Side-chain swaps in a nanobody against a DUF488 family protein

The starting design was a nanobody of 126 residues, modelled against a DUF488 family protein.

Target sequence: MPIRMKRIYAPIEAEDGKRVLVDRLWPRGVSKLEAKIDEWPKILTPSNELRKWYHQDMVAHWDEFKVRYMKELAAHPTELNDLRQLAVREQITLLTAAKEEQHNHVVILKQCLEQK

Starting design: EVQLQASGGGLVQAGGSLRLSCAASGRTESIYNLAWFRQAPGKEREFVTAIDLNLDTPSYTDSVKGRFTISRDNAKNTVYLEMNSLKPEDTAVYYCATRRGLFSRPRRDPSAYAYWGQGTQVTVSS

A model of the two together, with the target as the first chain:
């Protein structure tokens, strides 16, 4: 099934399937009860150090961020495979508060899940 | 792998208190939840309480709400169950459990849990 991506602030839809939050921090202004998050696998999100470094200059740091985030994901193959298996069995939507749609960590995670 | 060890059970008079501990070892960085279940003789294992370690939010089955408190010690990878105002119907073997690392949200269904500690007996006499 195609893996969906959307901002957590977008309306909840039935076609979201399992709603998976992939930010390290809980998004501002989002009610825990109303968000209907099914899973929050923090171990598959960029580390706090990587996130803070990247946000110092997202344009300049994007290429290196991709490499470093992929390395962090490679350190957790069991959890990555569990998420991949969930995505095979069910519709999932990866949620983020990030405003940038093209250059964010969720794009990288989605690519990793869709490869083998 | 994750290993869990439950302890702290015993015999107590009705109205008394006990504190159970669940210590985690192994790949503890993959633990995002911990639940307590109990099983009385001749009954199915039932949900008691859980804590979502990402949201730091507890949940409780109705029969223990207000009497039991789940808490955590991050430094020791240990979750506690404080049981107050114990009743004879609380008599059971208590088990702690956690889900595989992706599955961060606690569930009330025991089949959702991959790692289980050995049980600790709690006996509440009238």
């Amino acid at each position: 099934m195609p893996i969906r991506m959307k901002r957590i602030y977008a309306p909840i839809e039935a076609e979201d399937g399992k709603r998976v939050l992939v930010d390290r921090l809980w998004p501002r202004g989002v009610s825990k009860l109303e968000a209907k998050i099914d899973e929050w696998p923090k171990i598959l999100t960029p580390s706090n150090e990587l996130r803070k470094w990247y946000h110092q200059d997202m344009v300049a740091h994007w290429d290196e961020f991709k490499v470093r985030y992929m390395k962090e994901l490679a350190a957790h193959p069991t959890e990555l495979n569990d998420l991949r298996q969930l995505a095979v069995r069910e519709q999932i939507t990866l949620l983020t508060a990030a405003k940038e749609e093209q250059h964010n960590h969720v794009v990288i995670l989605k690519q990793c899940l869709e490869q083998k | 792998e994750v290993q869990l060890q439950a302890s702290g059970g015993g015999l107590v008079q009705a109205g008394g208190s006990l504190r159970l501990s669940c210590a985690a070892s192994g790949r503890t960085e993959s633990i995002y939840n911990l639940a307590w279940f109990r099983q009385a003789p001749g009954k199915e294992r039932e949900f008691v309480t859980a804590i979502d370690l990402n949201l730091d939010t507890p949940s409780y089955t109705d029969s223990v709400k207000g009497r039991f408190t789940i808490s955590r010690d991050n430094a020791k990878n240990t979750v506690y169950l404080e049981m107050n105002s114990l009743k004879p119907e609380d008599t059971a073997v208590y088990y702690c459990a956690t889900r595989r690392g992706l599955f961060s949200r606690p569930r009330r269904d025991p089949s959702a849990y991959a790692y289980w500690g050995q049980g600790t007996q709690v006996t509440v006499s009238s």

All structures and binding outcomes here were computed, and none was measured. Numbering runs sequentially along each chain rather than by an antibody scheme, and residues belong to the nanobody unless assigned to the target.

All three binding loops met the target. In CDR1, R27 and S30 bonded to the target's E79, and Y32 lay against its I43. In CDR2, N54 and L55 gathered around the target's W40. In CDR3, R100 and R105 formed salt bridges with the target's D82 and D38, L102 rested on its P41, D82 and L83, and R107 sat near its similarly charged K18. Each variant was built on the best design so far, called the working design, and compared with it.

1. The first variant combined N54→Y and F103→K. N54 had rested on the target's W40 and hydrogen-bonded to that residue's backbone and to the target's K42, while F103 had leaned on the target's E39. Predicted binding trailed that of the starting design, which was kept. No reliable pose emerged. Either the bulky tyrosine or the replacement of a greasy ring by a charge could have been responsible.

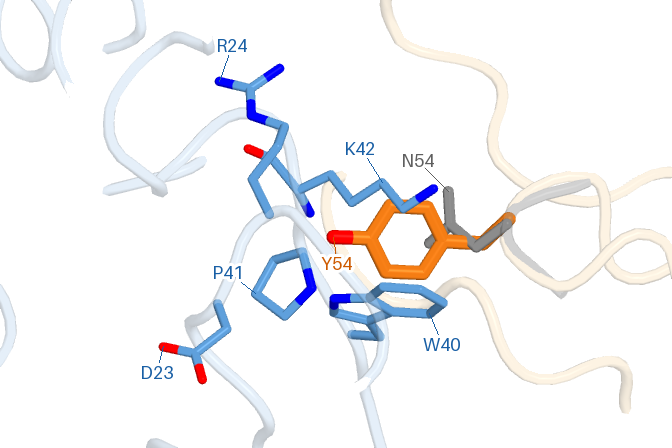
N54→Y laid onto the earlier pose, with the old side chain gray, the new one orange and target residues, including W40, P41 and K42, blue. In every panel, a dashed line is a polar contact in that particular model; the text counts only contacts that most of the models share.

2. Y32→H was paired with F103→N. Y32 had touched the target's I43 and bonded to its backbone, and F103 had lain against the target's E39. The modelled interaction was weakened, and the pair was dropped. The complex could not be placed with confidence. Both swaps shrank an aromatic side chain, so lost packing was a plausible cause.

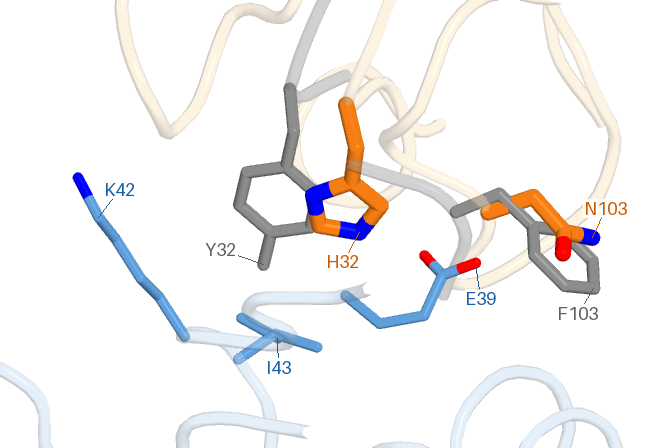
Y32→H and F103→N beside the target's E39, K42 and I43.

3. F103→L alone replaced the ring lying against the target's E39 with a smaller hydrophobic group. This swap strengthened the predicted interaction and entered the working design. Leucine still touched that glutamate, but L102 left the target's L83, and like charges drew together: D52 with the target's E39, and R105 with its K18. These contacts did not explain the gain.

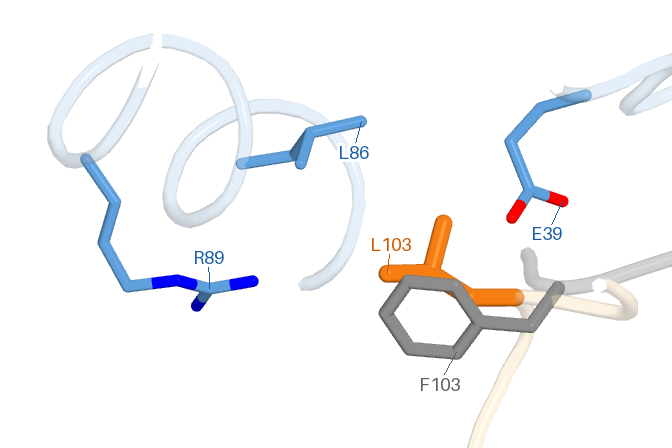
F103→L near the target's E39, L86 and R89.

4. D56→N came with L102→N. D56 had only grazed the target's K32, whereas L102 now nestled against the target's P41, L44, E79 and D82. With both in place, predicted binding was far weaker, and neither was kept. No dependable pose was found. A polar amide replacing a well-packed leucine was the likelier cause, though the swaps were not separated.

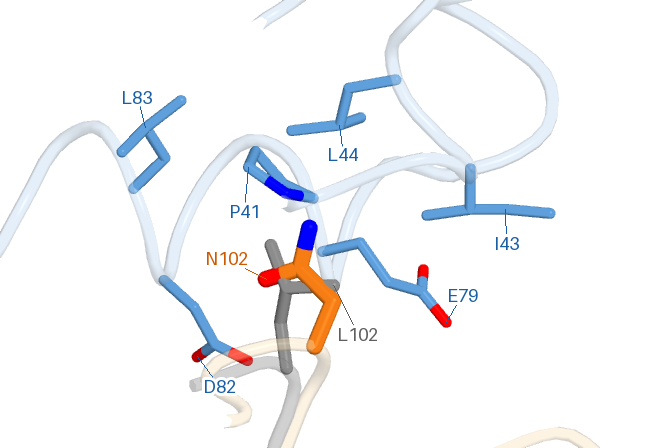
L102→N among the target's P41, L44, E79 and D82.

5. D109→L removed a CDR3 charge that had made no lasting contact with the target. The computed interaction was essentially unaffected, and the working design kept D109. Leucine did not engage the target either, which probably explained why so different a side chain mattered so little.

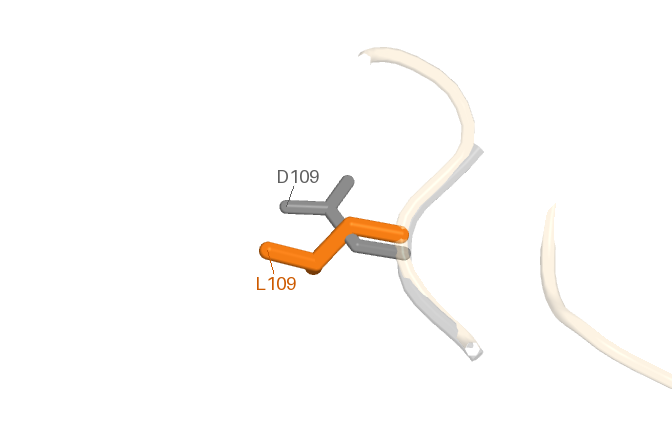
D109→L, with no target residue close enough to be drawn.

6. Y32→S was combined with D56→T. Y32 had by now only brushed the target's I43 and E79, and D56 its K32. Predicted binding fell far below that of the working design, so both were discarded. The variant had no trustworthy pose. Such light contacts did not account for the loss, although the tyrosine may have helped to shape its loop.

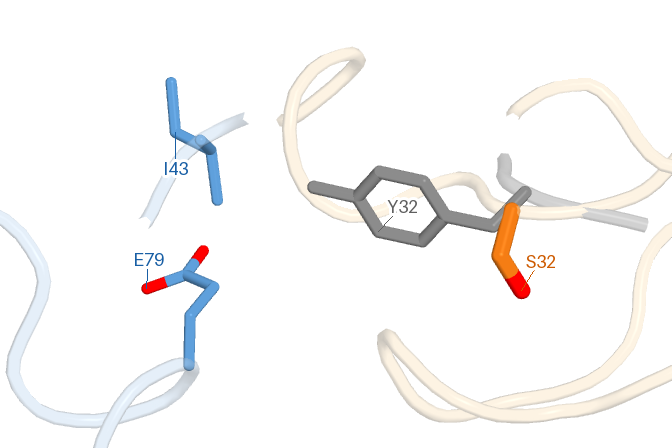
Y32→S near the target's I43 and E79.

7. D52→N and R107→V each removed a charge. D52 had sat close to the target's E39, acid beside acid, and R107 no longer had a steady partner. The modelled interaction was greatly strengthened, and this became the working design. N52 hydrogen-bonded to the target's E39, while V107 stayed clear. The pose shifted, bringing S30 and Y32 into hydrogen bonds with the target's D82, as N54 gave up its bonds to the target's W40 and K42. Turning repulsion into a hydrogen bond was an attractive explanation, but D52→N was never tested alone.

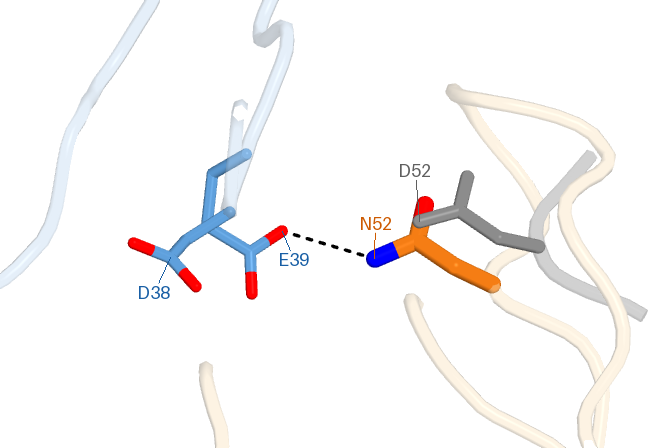
D52→N beside the target's D38 and E39.

8. L102→Y changed a leucine that, in the new pose, lay against the target's E39, L83 and L86 and bonded through its backbone to the target's R89. The swap sharply weakened the predicted interaction and was rejected. Tyrosine kept the contact with the target's E39 but lost both leucines, and its backbone bond moved to the target's D82. The pose shifted, and S30 and Y32 let go of that aspartate. The ring was probably too large for the hydrophobic patch.

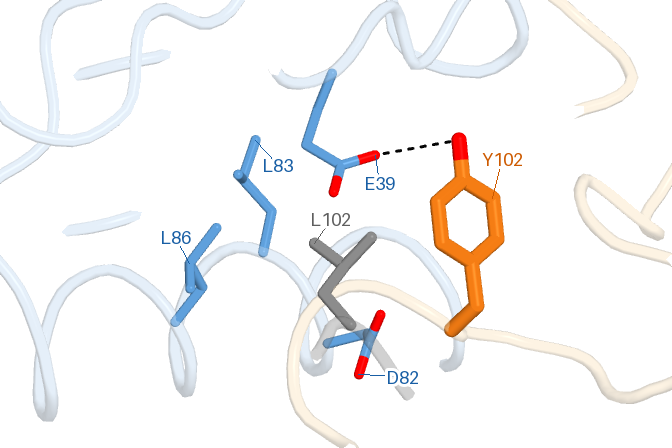
L102→Y among the target's E39, D82, L83 and L86.

9. Y32→H was tried with L34→V. Y32 had both pressed on and hydrogen-bonded to the target's D82, while L34 had no regular target contact. With these swaps, binding was expected to be much weaker, and the working design stood. Neither new residue held the target, and S30 also lost its bond to the target's D82. Histidine may have been too short to stand in for tyrosine, though V34 could also have disturbed the loop.

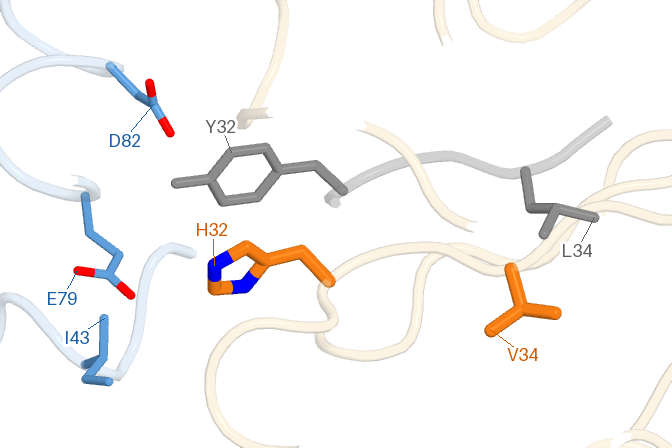
Y32→H and L34→V, shown with the target's I43, E79 and D82.

10. S104→T and R105→G altered neighbours in CDR3. S104 had hydrogen-bonded to the target's R89 and E90, and R105 no longer had a consistent contact. The predicted interaction benefited, and both swaps were carried forward. T104 merely skimmed the target's R89 and G105 had no steady partner, but elsewhere N54 gained a bond to the target's E39, L55 reached its W26 and L102 reached its D82. The altered loop perhaps let other residues seat better, with neither swap earning separate credit.

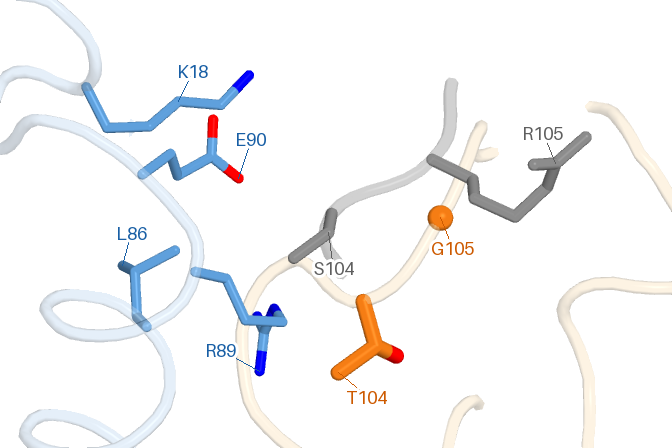
S104→T and R105→G near the target's K18, L86, R89 and E90.

11. L55→M accompanied G101→A. L55 had fitted against the target's W26, I37 and W40, with a backbone bond to its K32, and G101 had lightly touched the target's D82. Computed binding lagged far behind that of the working design, and the pair was set aside. No convincing pose remained. Methionine may have suited the site less well than branched leucine, or alanine may have restricted a turn that needed glycine.

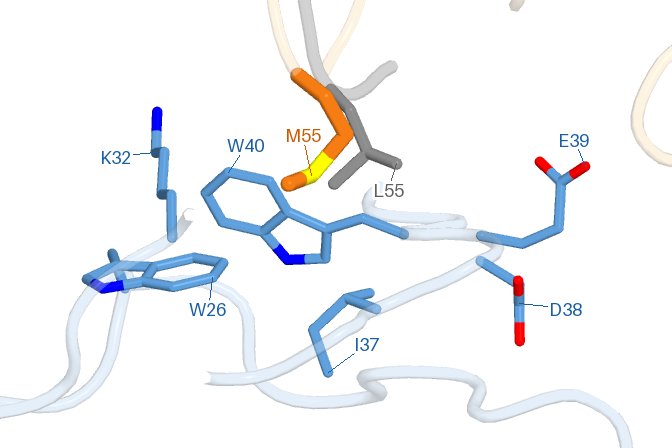
L55→M among the target's W26, K32, I37 and W40.

12. L55→F, on its own, changed the same leucine against the target's W26, I37 and W40. The modelled interaction was greatly weakened, so L55 stayed. Again the pose was uncertain. Phenylalanine is also hydrophobic, which suggested that this site selected for size and shape as well.

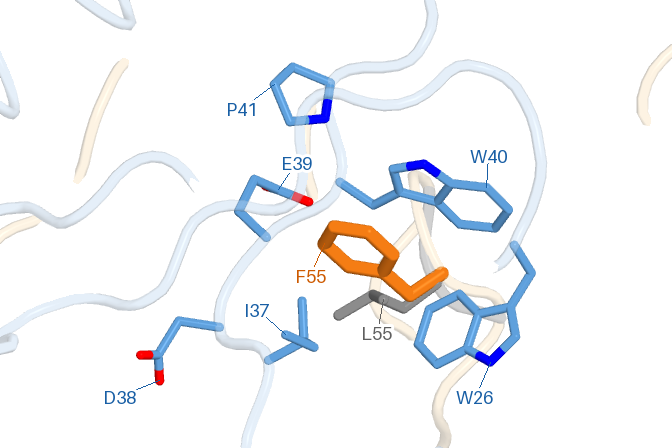
L55→F laid onto the earlier pose, near the target's W26, I37 and W40.

13. E29→H was paired with L102→I. E29 had rested on the target's T78, and L102 on its E39, D82, L83 and L86. Together the swaps severely weakened the predicted interaction, and they were dropped. H29 made no stable contact, and in a shifted pose I102 lay on the target's P41, L44, E79 and D82. Y32 lost the target's D82, and N52 its E39. Isoleucine branches closer to the backbone and may have fitted the leucine site poorly, although H29 could have contributed.

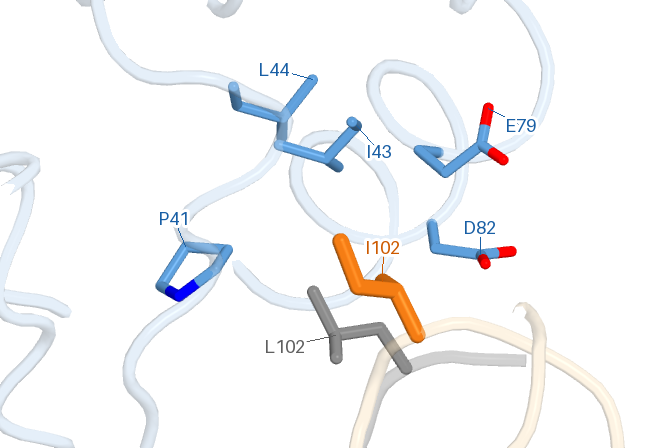
L102→I, with the old binder laid onto the new pose, near the target's P41, L44, E79 and D82.

14. N54→I replaced an amide that had hydrogen-bonded to the target's E39 and leaned on its W40. With isoleucine there, predicted binding was far weaker, and N54 was retained. No pose could be assigned reliably. Isoleucine's side chain cannot donate a hydrogen bond, so losing the link to the glutamate probably contributed.

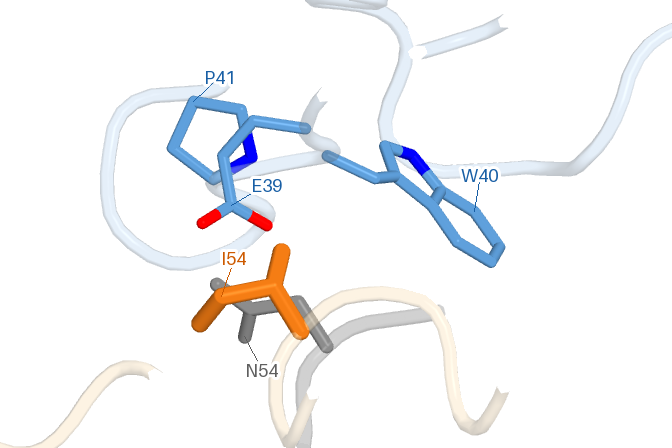
N54→I laid onto the earlier pose, beside the target's E39, W40 and P41.

15. N54→E and L103→R each introduced a charge. N54 had held the target's E39 and W40, while L103 had lain against its K18, D38 and L86, with a backbone bond to its R89. The computed interaction suffered heavily, and both were discarded. There was no credible pose to inspect. Either swap could have caused repulsion, glutamate near the target's E39 or arginine near its K18 and R89.

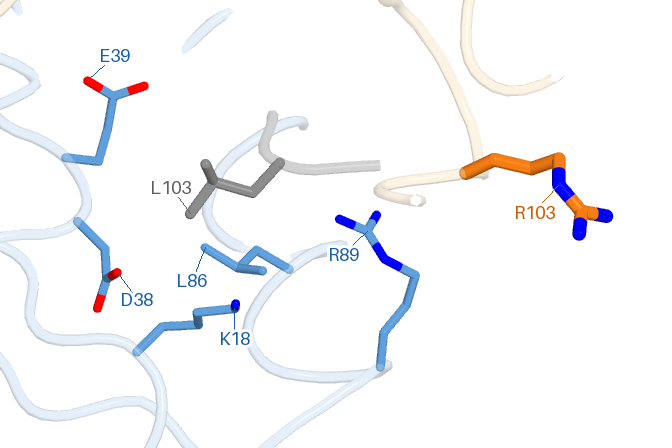
L103→R laid onto the earlier pose, among the target's K18, D38, L86 and R89.

16. E29→D came with N54→H. E29 had touched the target's T78, and N54 its E39 and W40. Predicted binding fell well short of the working design's, which was left unchanged. The shorter D29 lost its contact. H54 still rested on the target's W40, but bonded to that residue's backbone instead of the target's E39. L102 also lost its bond to the target's R89, and L103 left its D38. A donor at 54 may have needed the right geometry, though D29 could share the blame.

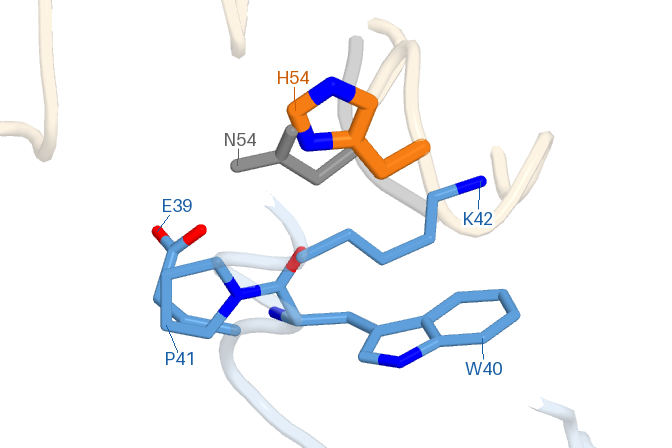
N54→H beside the target's E39, W40, P41 and K42.

17. N54→L was combined with T104→L. N54 had bonded to the target's E39 and touched its W40, while T104 had only grazed its R89. The modelled interaction was greatly weakened, and neither swap was adopted. The pose was again unresolved. Like isoleucine, leucine at 54 could not bond to the glutamate, but the part played by L104 remained unknown.

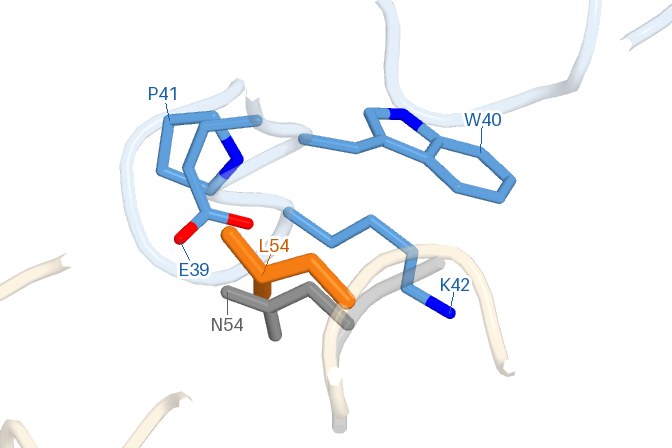
N54→L laid onto the earlier pose, near the target's E39, W40, P41 and K42.

The best design overall was variant 10, carrying D52→N, F103→L, S104→T, R105→G and R107→V. It had a confidently modelled interface and was predicted to bind far better than the starting design.

Final design: EVQLQASGGGLVQAGGSLRLSCAASGRTESIYNLAWFRQAPGKEREFVTAINLNLDTPSYTDSVKGRFTISRDNAKNTVYLEMNSLKPEDTAVYYCATRRGLLTGPVRDPSAYAYWGQGTQVTVSS

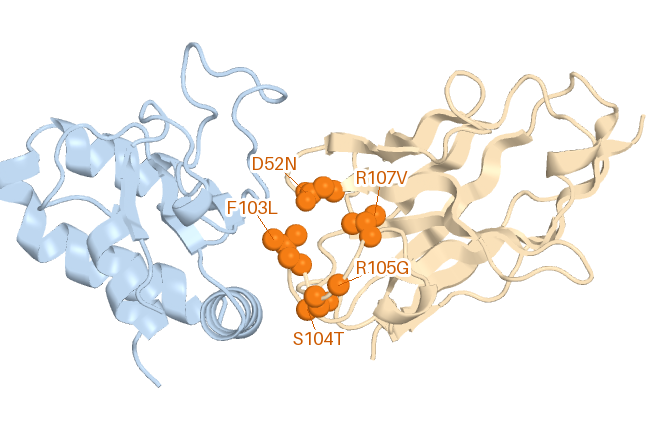
The whole final complex, with the target pale blue, the nanobody pale orange and side chains that differ from the start as orange spheres.

The predictions favored three leucines for packing: L55 against the target's W26, I37 and W40, L102 against its L83 and L86, and L103 against its K18, D38 and L86. Single swaps showed leucine faring better than an aromatic ring at each position. Around them, the models favored neutral hydrogen-bond donors facing the target's acids, with N52 and N54 at its E39, and S30 and Y32 at its D82. E29 added a contact with the target's T78, while position 109 tolerated leucine without benefit.

The choices to avoid, by these predictions, were rings in the leucine sites and a hydrophobic side chain at 54. Paired swaps argued more tentatively against an acid facing the target's E39, a smaller residue at 32, and a polar or charged one at 102 or 103.